The target is L-2-amino-thiazoline-4-carboxylic acid hydrolase from Prosthecochloris.

Target sequence: MKDIINTEYYLSIRSKMIREFSAMYKGARKELSLHFNEGKIDYLQQESQSDYEKLFEELPYIGGRKNADTINLIMGAIALSIIRPLEREKLTDRQIGKVIYEAFNGYFEARPNIINRIVGYIATSKFYAGKMKKQIELSSRRKYEDDFVSEYVESEGRDFDFGYNYVECAIHKLFKTYKVERFLKYVCLGDYVMFRSFGIGFTRTQTIANGASFCDFRFRRRGETYSGWPPDDLPEWSET

Starting minibinder sequence: MKFLTDEEMQRVLNAFLDDDFTPEEREEYKDERREVRKLFRADVREVALERGLSPEEAREYLRELARELREVFRDFGLV

This is the structural model for those sequences.
């Protein structure tokens, strides 16, 4: 039953799926050019897109457009498709991680800055908080087994305006299935890129990818978000 | 210099922002909606001046931004 739904949803939005892949791969190509010539990168991109298109029939349906985390799962799937051909090349895990990080940079830089800023303003509004609390309640009932599961965190006077605790991660489940979980922590760095582009403050001290039991997302409506590479100084970061 | 009236800007933004909101939600979040409109108008004005856009070109730029904003908001479940 679940597999039939997965096949139909992502295939029904194939054109959008491919546009998202192309946008992320544009950023990946910038970093790949440090390691390979253009012909080799063309080959790698074709292999990644082929792997990605096979995922359209295998990705879990988690509610489509009605779930705010569907786009995050899609970006995770694109990252997976970038990783798999690169595992066969002479790159370290850290170098592959940098390609993934730069794919996110390229993706969010392609949008007009005003769009990113408006999204950030709305995403930290009381209006959006209400929508997210309803979505979080639905996810806690685990309507979709392979979905993200999260909890809303009120400020209660602490040094943030609100937060989310992700206790289950659909991208983590996907990466385990394809045996690439050692790269998941680099995909999680994409959250810093995203929230930085929105112009909101984002901090996190732990992730499932780095061995914690949940990811602790904390937001400030106006604040700084870490920008940098390598990630070694981030509280969440583990070399194991 | 005014390339678009406040009413033209409002019409575009209302089509985007009002389709998914109840009247109660629209009233509750009116300050947020006003700020978004301000930011949007300022960007269109700045770009129109920088690029020398005609009034019609500025209206098309506004429509393109609104379409892109709607798609992004739907992707992130904001509307």
């Amino acid at each position: 039953m679940k597999d039939i739904i997965n096949t139909e949803y992502y295939l029904s939005i194939r054109s959008k799926m491919i546009r998202e892949f192309s946008a992320m791969y544009k950023g990946a190509r910038k970093e790949l050019s440090l390691h390979f010539n253009e012909g080799k990168i063309d080959y790698l991109q074709q292999e990644s897109q082929s792997d990605y298109e096979k995922l359209f029939e295998e990705l879990p349906y988690i509610g489509g457009r009605k779930n705010a985390d569907t786009i995050n799962l899609i970006m995770g799937a694109i990252a997976l498709s970038i990783i798999r051909p690169l595992e066969r090349e002479k790159l370290t895990d850290r170098q592959i991680g940098k390609v993934i990080y730069e794919a996110f940079n390229g993706y969010f830089e392609a949008r007009p800055n005003i769009i990113n800023r408006i999204v950030g303003y709305i995403a930290t509004s009381k209006f959006y908080a209400g929508k997210m609390k309803k979505q979080i309640e639905l996810s806690s009932r685990r309507k979709y087994e392979d979905d993200f599961v999260s909890e809303y965190v009120e400020s209660e006077g602490r040094d943030f305006d609100f937060g989310y605790n992700y206790v289950e991660c659909a991208i983590h489940k996907l990466f385990k299935t394809y045996k690439v979980e050692r790269f998941l922590k680099y995909v999680c760095l994409g959250d810093y890129v995203m929230f930085r582009s929105f112009g909101i403050g984002f901090t996190r001290t732990q992730t499932i990818a780095n061995g914690a039991s949940f990811c602790d997302f904390r937001f400030r409506r106006r604040g700084e978000t870490y920008s940098g590479w390598p990630p070694d100084d981030l509280p969440e970061w583990s070399e194991t | 210099m005014k390339f678009l009236t406040d009413e033209e800007m409002q019409r575009v933004l209302n089509a985007f922002l009002d389709d998914d909101f109840t009247p109660e939600e629209r009233e509750e979040y009116k300050d947020e909606r006003r700020e978004v409109r301000k930011l949007f108008r300022a960007d269109v004005r700045e770009v129109a001046l920088e690029r020398g856009l005609s009034p019609e070109e500025a209206r098309e730029y506004l429509r393109e931004l609104a379409r892109e904003l709607r798609e992004v908001f739907r992707d992130f479940g904001l509307v």

All structures and outcomes here are computed predictions, and none has been confirmed by experiment.

## Variant 1: positions 73 and 76

What does F73→V + F76→Q do to the starting binder, whose F73 rests on target I118 and I122, and whose F76 meets target I71, Y128, M194 and F198?

Predicted binding is essentially unchanged, so the starting design remains the template, the best design so far and the base for further mutations. V73 only grazes target I122, and Q76 brushes A68, I71, V119 and Y128. The contacts do not explain why losing both rings costs so little.

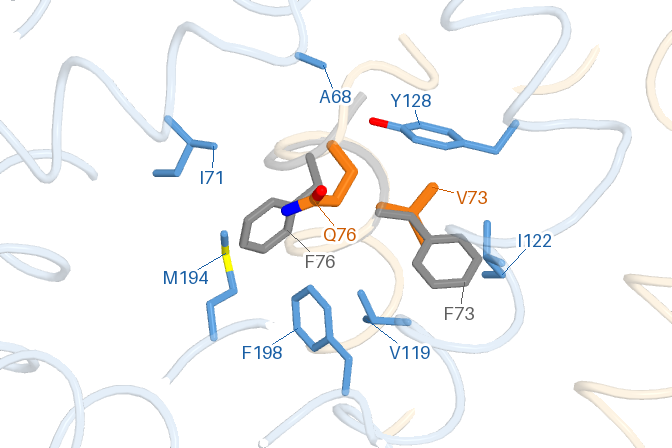
F73→V + F76→Q near target I71, I122, Y128, M194 and F198, with old side chains gray, new ones orange and target residues blue. Only one of the repeated predictions is pictured each time, with dashes for its possible hydrogen bonds; a bond that most other predictions lack is treated as absent in the text.

## Variant 2: positions 73 and 74

Binder R74 sits near the like-charged target R65, while F73 touches target I118 and I122. How does F73→L + R74→Y fare?

It performs about like the template in silico and is set aside. L73 lies against target V119 and I122, and Y74 hydrogen-bonds to R65. Binder E71 loses its salt bridge to target K16, which may offset any relief from repulsion.

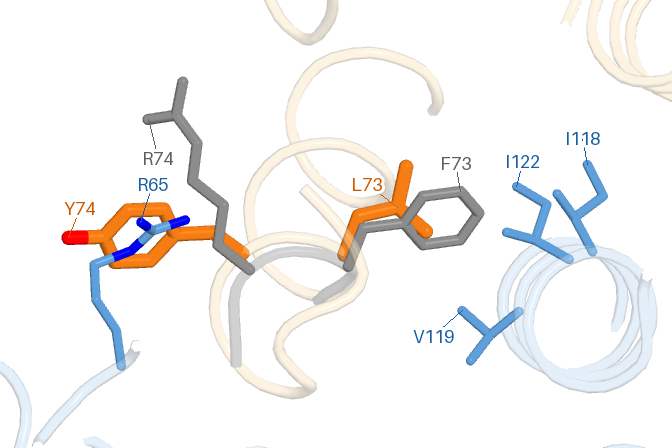
F73→L + R74→Y beside target R65, I118, V119 and I122.

## Variant 3: positions 21 and 32

What follows from F21→L + E32→T, where binder loop residue F21 skims target F127 and E32, in helix 2, leans on target Y121 and S125?

Predicted affinity decreases, and the template stands. L21 makes no lasting contact, T32 touches target Y121 and I122, and the bridge from binder E71 to target K16 disappears. The smaller side chains may cover this surface less well.

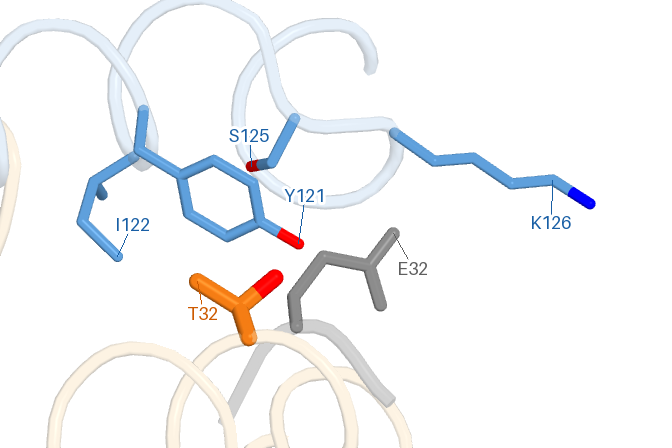
E32→T with target Y121, I122, S125 and K126.

## Variant 4: positions 29 and 78

Binder Y29, in helix 2, contacts target F127, and loop residue L78 contacts target I122 and Y128. What happens with Y29→F + L78→F?

The pair is predicted to boost binding and becomes the template. F29 adds target I122, F78 adds V119 and A123, and binder E25 gains a salt bridge to target K131. The ring at 78 plausibly fills this hydrophobic patch better, though neither mutation is tested alone.

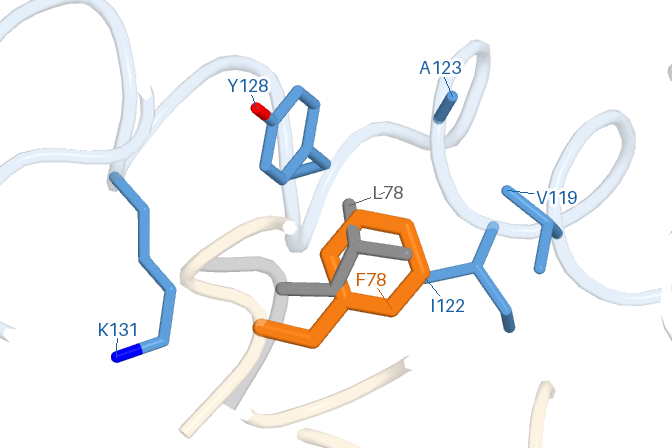
L78→F among target V119, I122, A123, Y128 and K131.

## Variant 5: positions 32 and 35

How does the binder respond to E32→I + E35→K, given that both glutamates touch target Y121 and E32 also reaches target I122 and S125?

Predicted binding stays about level, and neither mutation is kept. I32 meets target I122 and F127, while K35 stays on Y121. Neither negative charge seems essential in this pose.

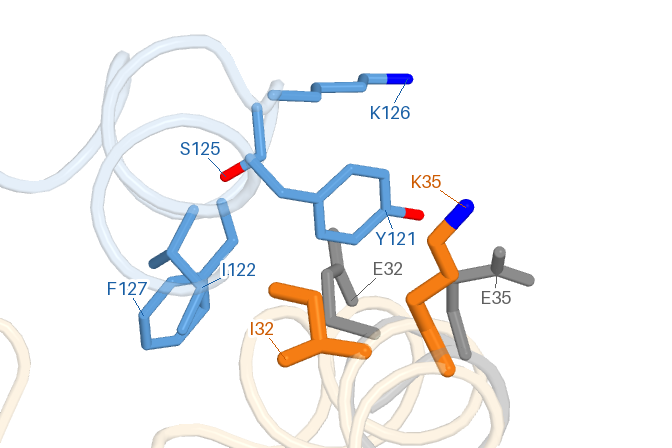
E32→I + E35→K alongside target Y121, I122, S125 and F127.

## Variant 6: positions 32 and 69

Binder L69, in helix 3, nestles against target I115 and I118, and E32 against target Y121, I122 and S125. What does E32→I + L69→D bring?

Predicted binding is sharply reduced, so the template holds. The binder cannot be placed reliably on the target. Since variant 5 tolerates I32, the likelier cause is aspartate's charge facing two hydrophobic isoleucines.

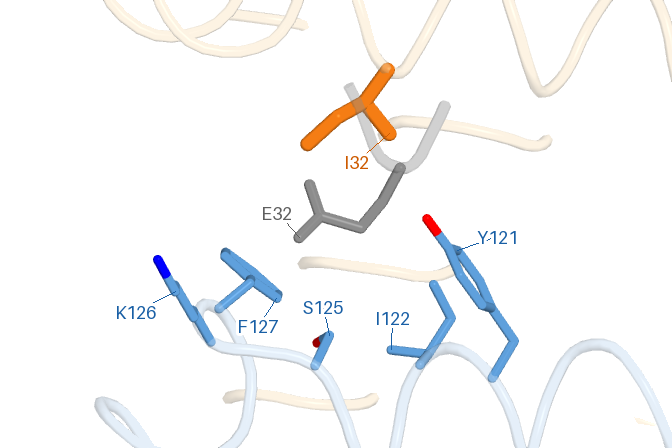
E32→I near target Y121, I122, S125 and F127, with the variant laid onto the template's pose.

## Variant 7: positions 71 and 73

What about E71→L + F73→D, where binder E71 forms salt bridges with target K16 and R19, and F73 covers target I118 and I122?

This variant underperforms badly in silico and is dropped. The binder docks differently, with L71 lacking a stable contact and D73 just brushing target K16. Valine and leucine are tolerated at 73, suggesting that charge there is the problem, although the lost bridges may contribute.

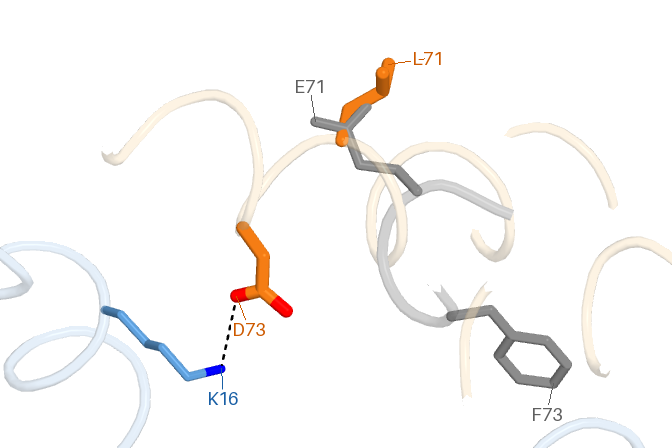
E71→L + F73→D and target K16, with the earlier binder laid onto the new pose.

## Variant 8: positions 35 and 39

Along binder helix 2, E35 touches target Y121 and L39 touches target I118. What is the effect of E35→R + L39→Y?

It is expected to reduce affinity and is not carried forward. R35 still meets target Y121, and Y39 reaches I114 as well as I118, so the contacts offer no clear reason for the decline.

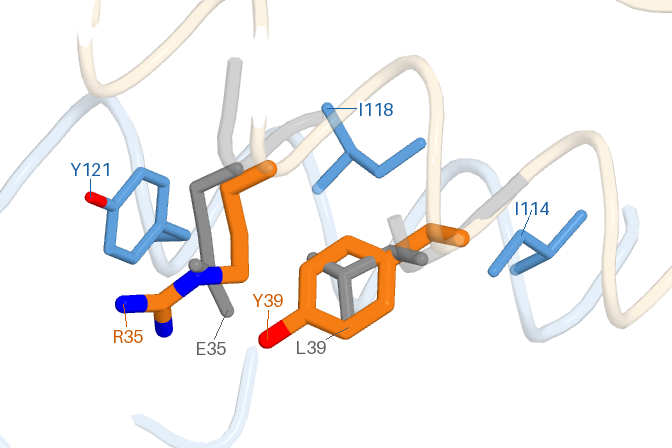
E35→R + L39→Y next to target I114, I118 and Y121.

## Variant 9: positions 39 and 69

What comes of L39→M + L69→Y, when both binder leucines lie on target I118 and L69 also meets target I115?

Predicted affinity increases, making this the new template. M39 spans target R117, I118 and Y121, while Y69 keeps both isoleucines and adds V119. A flexible methionine and a broad ring probably cover this largely hydrophobic helix more fully.

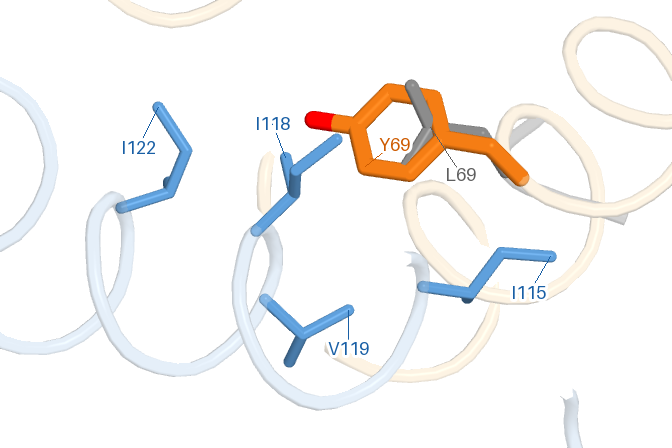
L69→Y against target I115, I118, V119 and I122.

## Variant 10: positions 29 and 69

Binder F29 now touches target F127, and Y69 touches target I115, I118 and V119. What if F29→Y + Y69→L restores their starting residues?

The reversal is predicted to diminish binding, so F29 and Y69 stay. Y29 still meets target F127, but L69 falls short of V119. That fits a benefit from the ring at 69, though the restored hydroxyl at 29 could also matter.

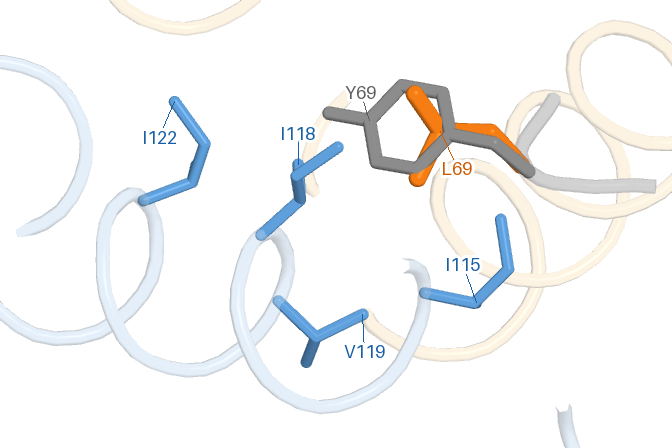
Y69→L with target I115, I118, V119 and I122.

## Variant 11: positions 32 and 78

How does E32→W + F78→L compare with a template whose E32 rests on target Y121 and whose F78 sits among target V119, I122, A123 and Y128?

It underperforms in silico and is discarded. The pose shifts, with W32 touching target Y121, S125 and R221, and L78 keeping the same partners. Leucine may fill that patch less snugly, or the bulky tryptophan may displace helix 2.

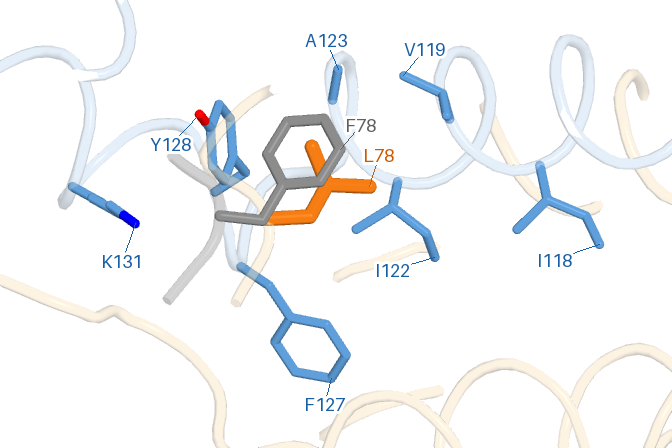
F78→L amid target V119, I122, A123 and Y128.

## Variant 12: positions 21 and 35

Binder F21 lies on target F127, and E35 on target Y121. Where does F21→W + E35→K lead?

Predicted binding is improved, and both mutations join the template. W21 holds target F127 as the pose shifts, bringing binder F16 onto target I115 and I118, and binder L17 onto target I122. These hydrophobic contacts may outweigh K35's new position near the like-charged target K126.

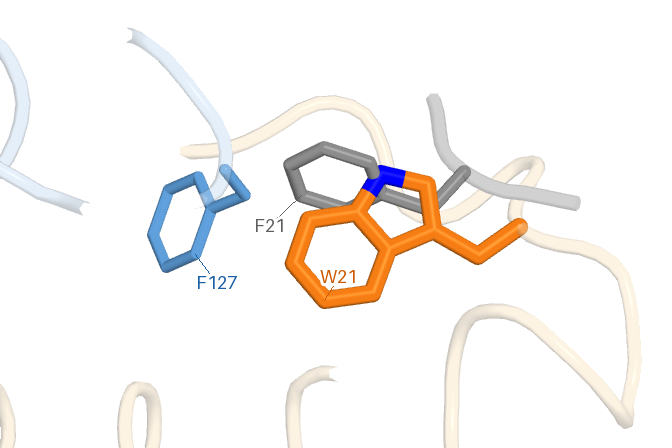
F21→W and target F127, with the earlier binder laid onto the new pose.

## Variant 13: positions 77 and 78

What does G77→L + F78→E do in the binder's tail, where G77 grazes target K131 and F78 occupies the target patch of V119, I122, A123 and Y128?

Predicted affinity decreases steeply, leaving the template in place. L77 takes over the patch, and E78 forms a salt bridge with target R65. The pose shifts and binder F16 and L17 lose their recently gained contacts, a loss the new ones apparently cannot repay.

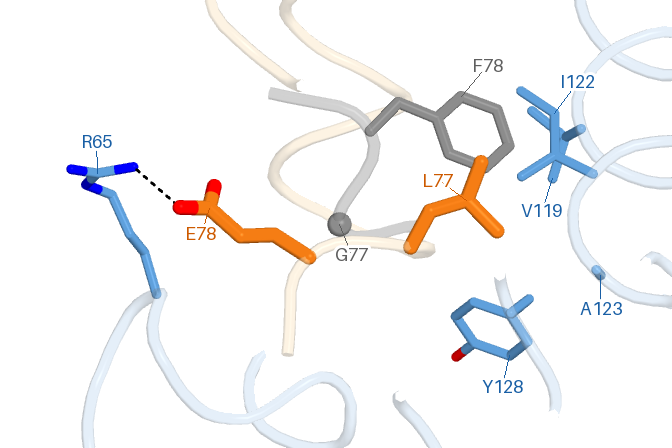
G77→L + F78→E near target R65, V119, I122, A123 and Y128, with the earlier binder laid onto the new pose.

## Variant 14: positions 39 and 69

Binder M39 now contacts target Y121, R221 and R222, and Y69 contacts target P112 and I115. How does M39→L + Y69→E turn out?

It is expected to reduce affinity greatly and is not adopted. In a different pose, L39 keeps only target Y121, and E69 pairs with R111. As with aspartate at 69, a charge seems poorly suited to the hydrophobic surface around target I115.

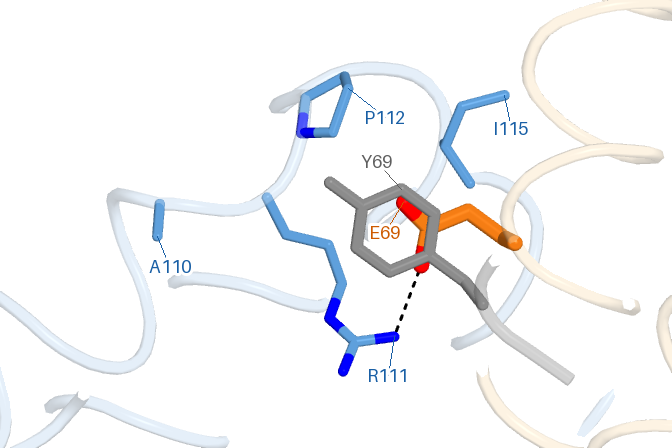
Y69→E beside target A110, R111, P112 and I115.

## Variant 15: positions 69 and 72

And Y69→E + V72→A, with binder Y69 starting on target P112 and I115, and V72 on target R111?

Predicted binding is again much reduced, and the template stays. The binder sits differently, with E69 bridging to target R111 and touching I115, and A72 scarcely reaching R19. Every variant with an acid at 69 falls sharply, which implicates that charge, although each carries a second mutation.

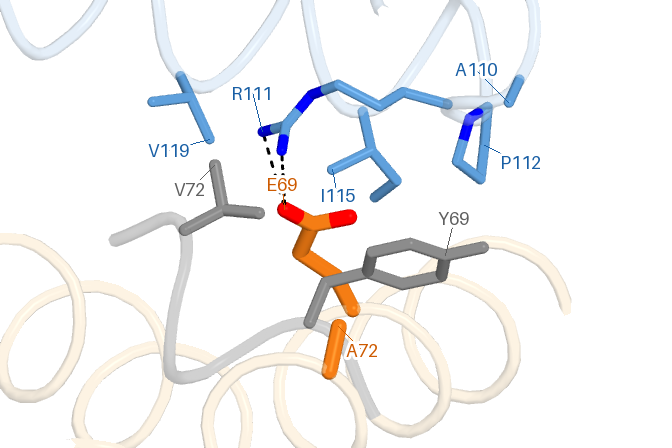
Y69→E + V72→A near target R111, P112, I115 and V119.

## Variant 16: positions 74 and 75

Binder R74 lies against target R65, while D75 forms a salt bridge with target K16, touches I71 and sits near E20. What results from R74→E + D75→F?

The pair is predicted to diminish binding severely and is rejected. The pose changes, and neither new residue holds a target contact. Since variant 2 tolerates replacing R74, losing the D75 bridge is a plausible cause, but glutamate at 74 may share the blame.

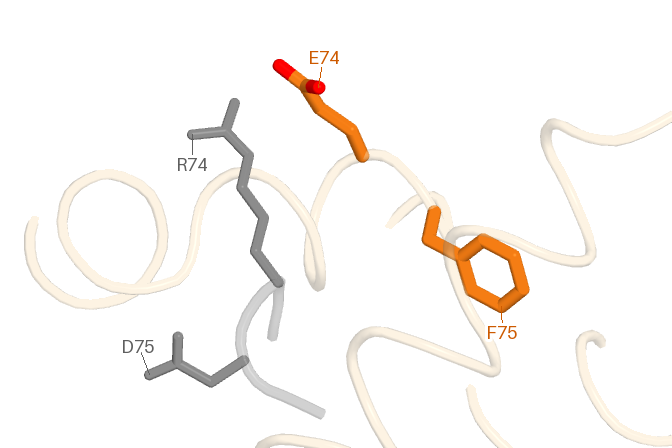
R74→E + D75→F, with the earlier binder laid onto the new pose and no target residue close enough to draw.

## What does this target want from a binder?

The best design is variant 12, which far outperforms the start in silico and carries F21→W + Y29→F + E35→K + L39→M + L69→Y + L78→F.

Final sequence: MKFLTDEEMQRVLNAFLDDDWTPEEREEFKDERRKVRKMFRADVREVALERGLSPEEAREYLRELAREYREVFRDFGFV

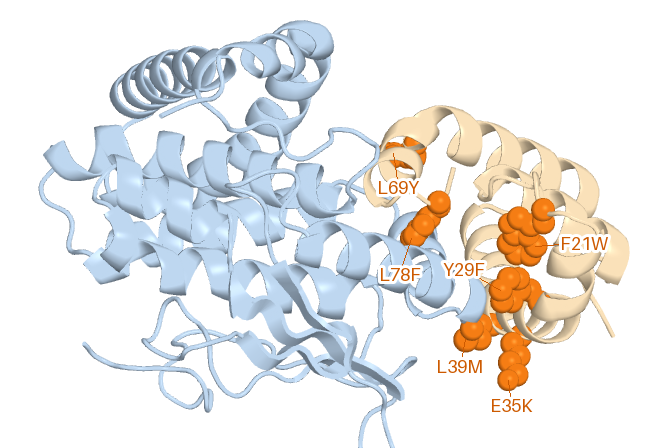
The whole final complex, with the target pale blue, the binder pale orange and side chains that differ from the start as orange spheres.

The predictions favor broad hydrophobic coverage of the target from I114 to Y128. On the binder, that means aromatic rings at 69 against target P112 and I115, at 78 among target V119, I122, A123 and Y128, and at 21 and 29 around target F127, with a flexible methionine at 39 beside target Y121. These residues arrive in pairs, so their individual shares are uncertain. Binder F16, L17, F40, F73 and F76 extend the nonpolar surface, while the acidic E71 and D75 pair with target K16.

Earlier templates tolerate a smaller hydrophobic residue at binder position 73 and glutamine at 76. The predictions disfavor variants that put acids at 69, 73 or 78, or that swap R74 and D75 for glutamate and phenylalanine. Even where an acid at 69 or 78 finds a new salt bridge, they favor the design that keeps the ring.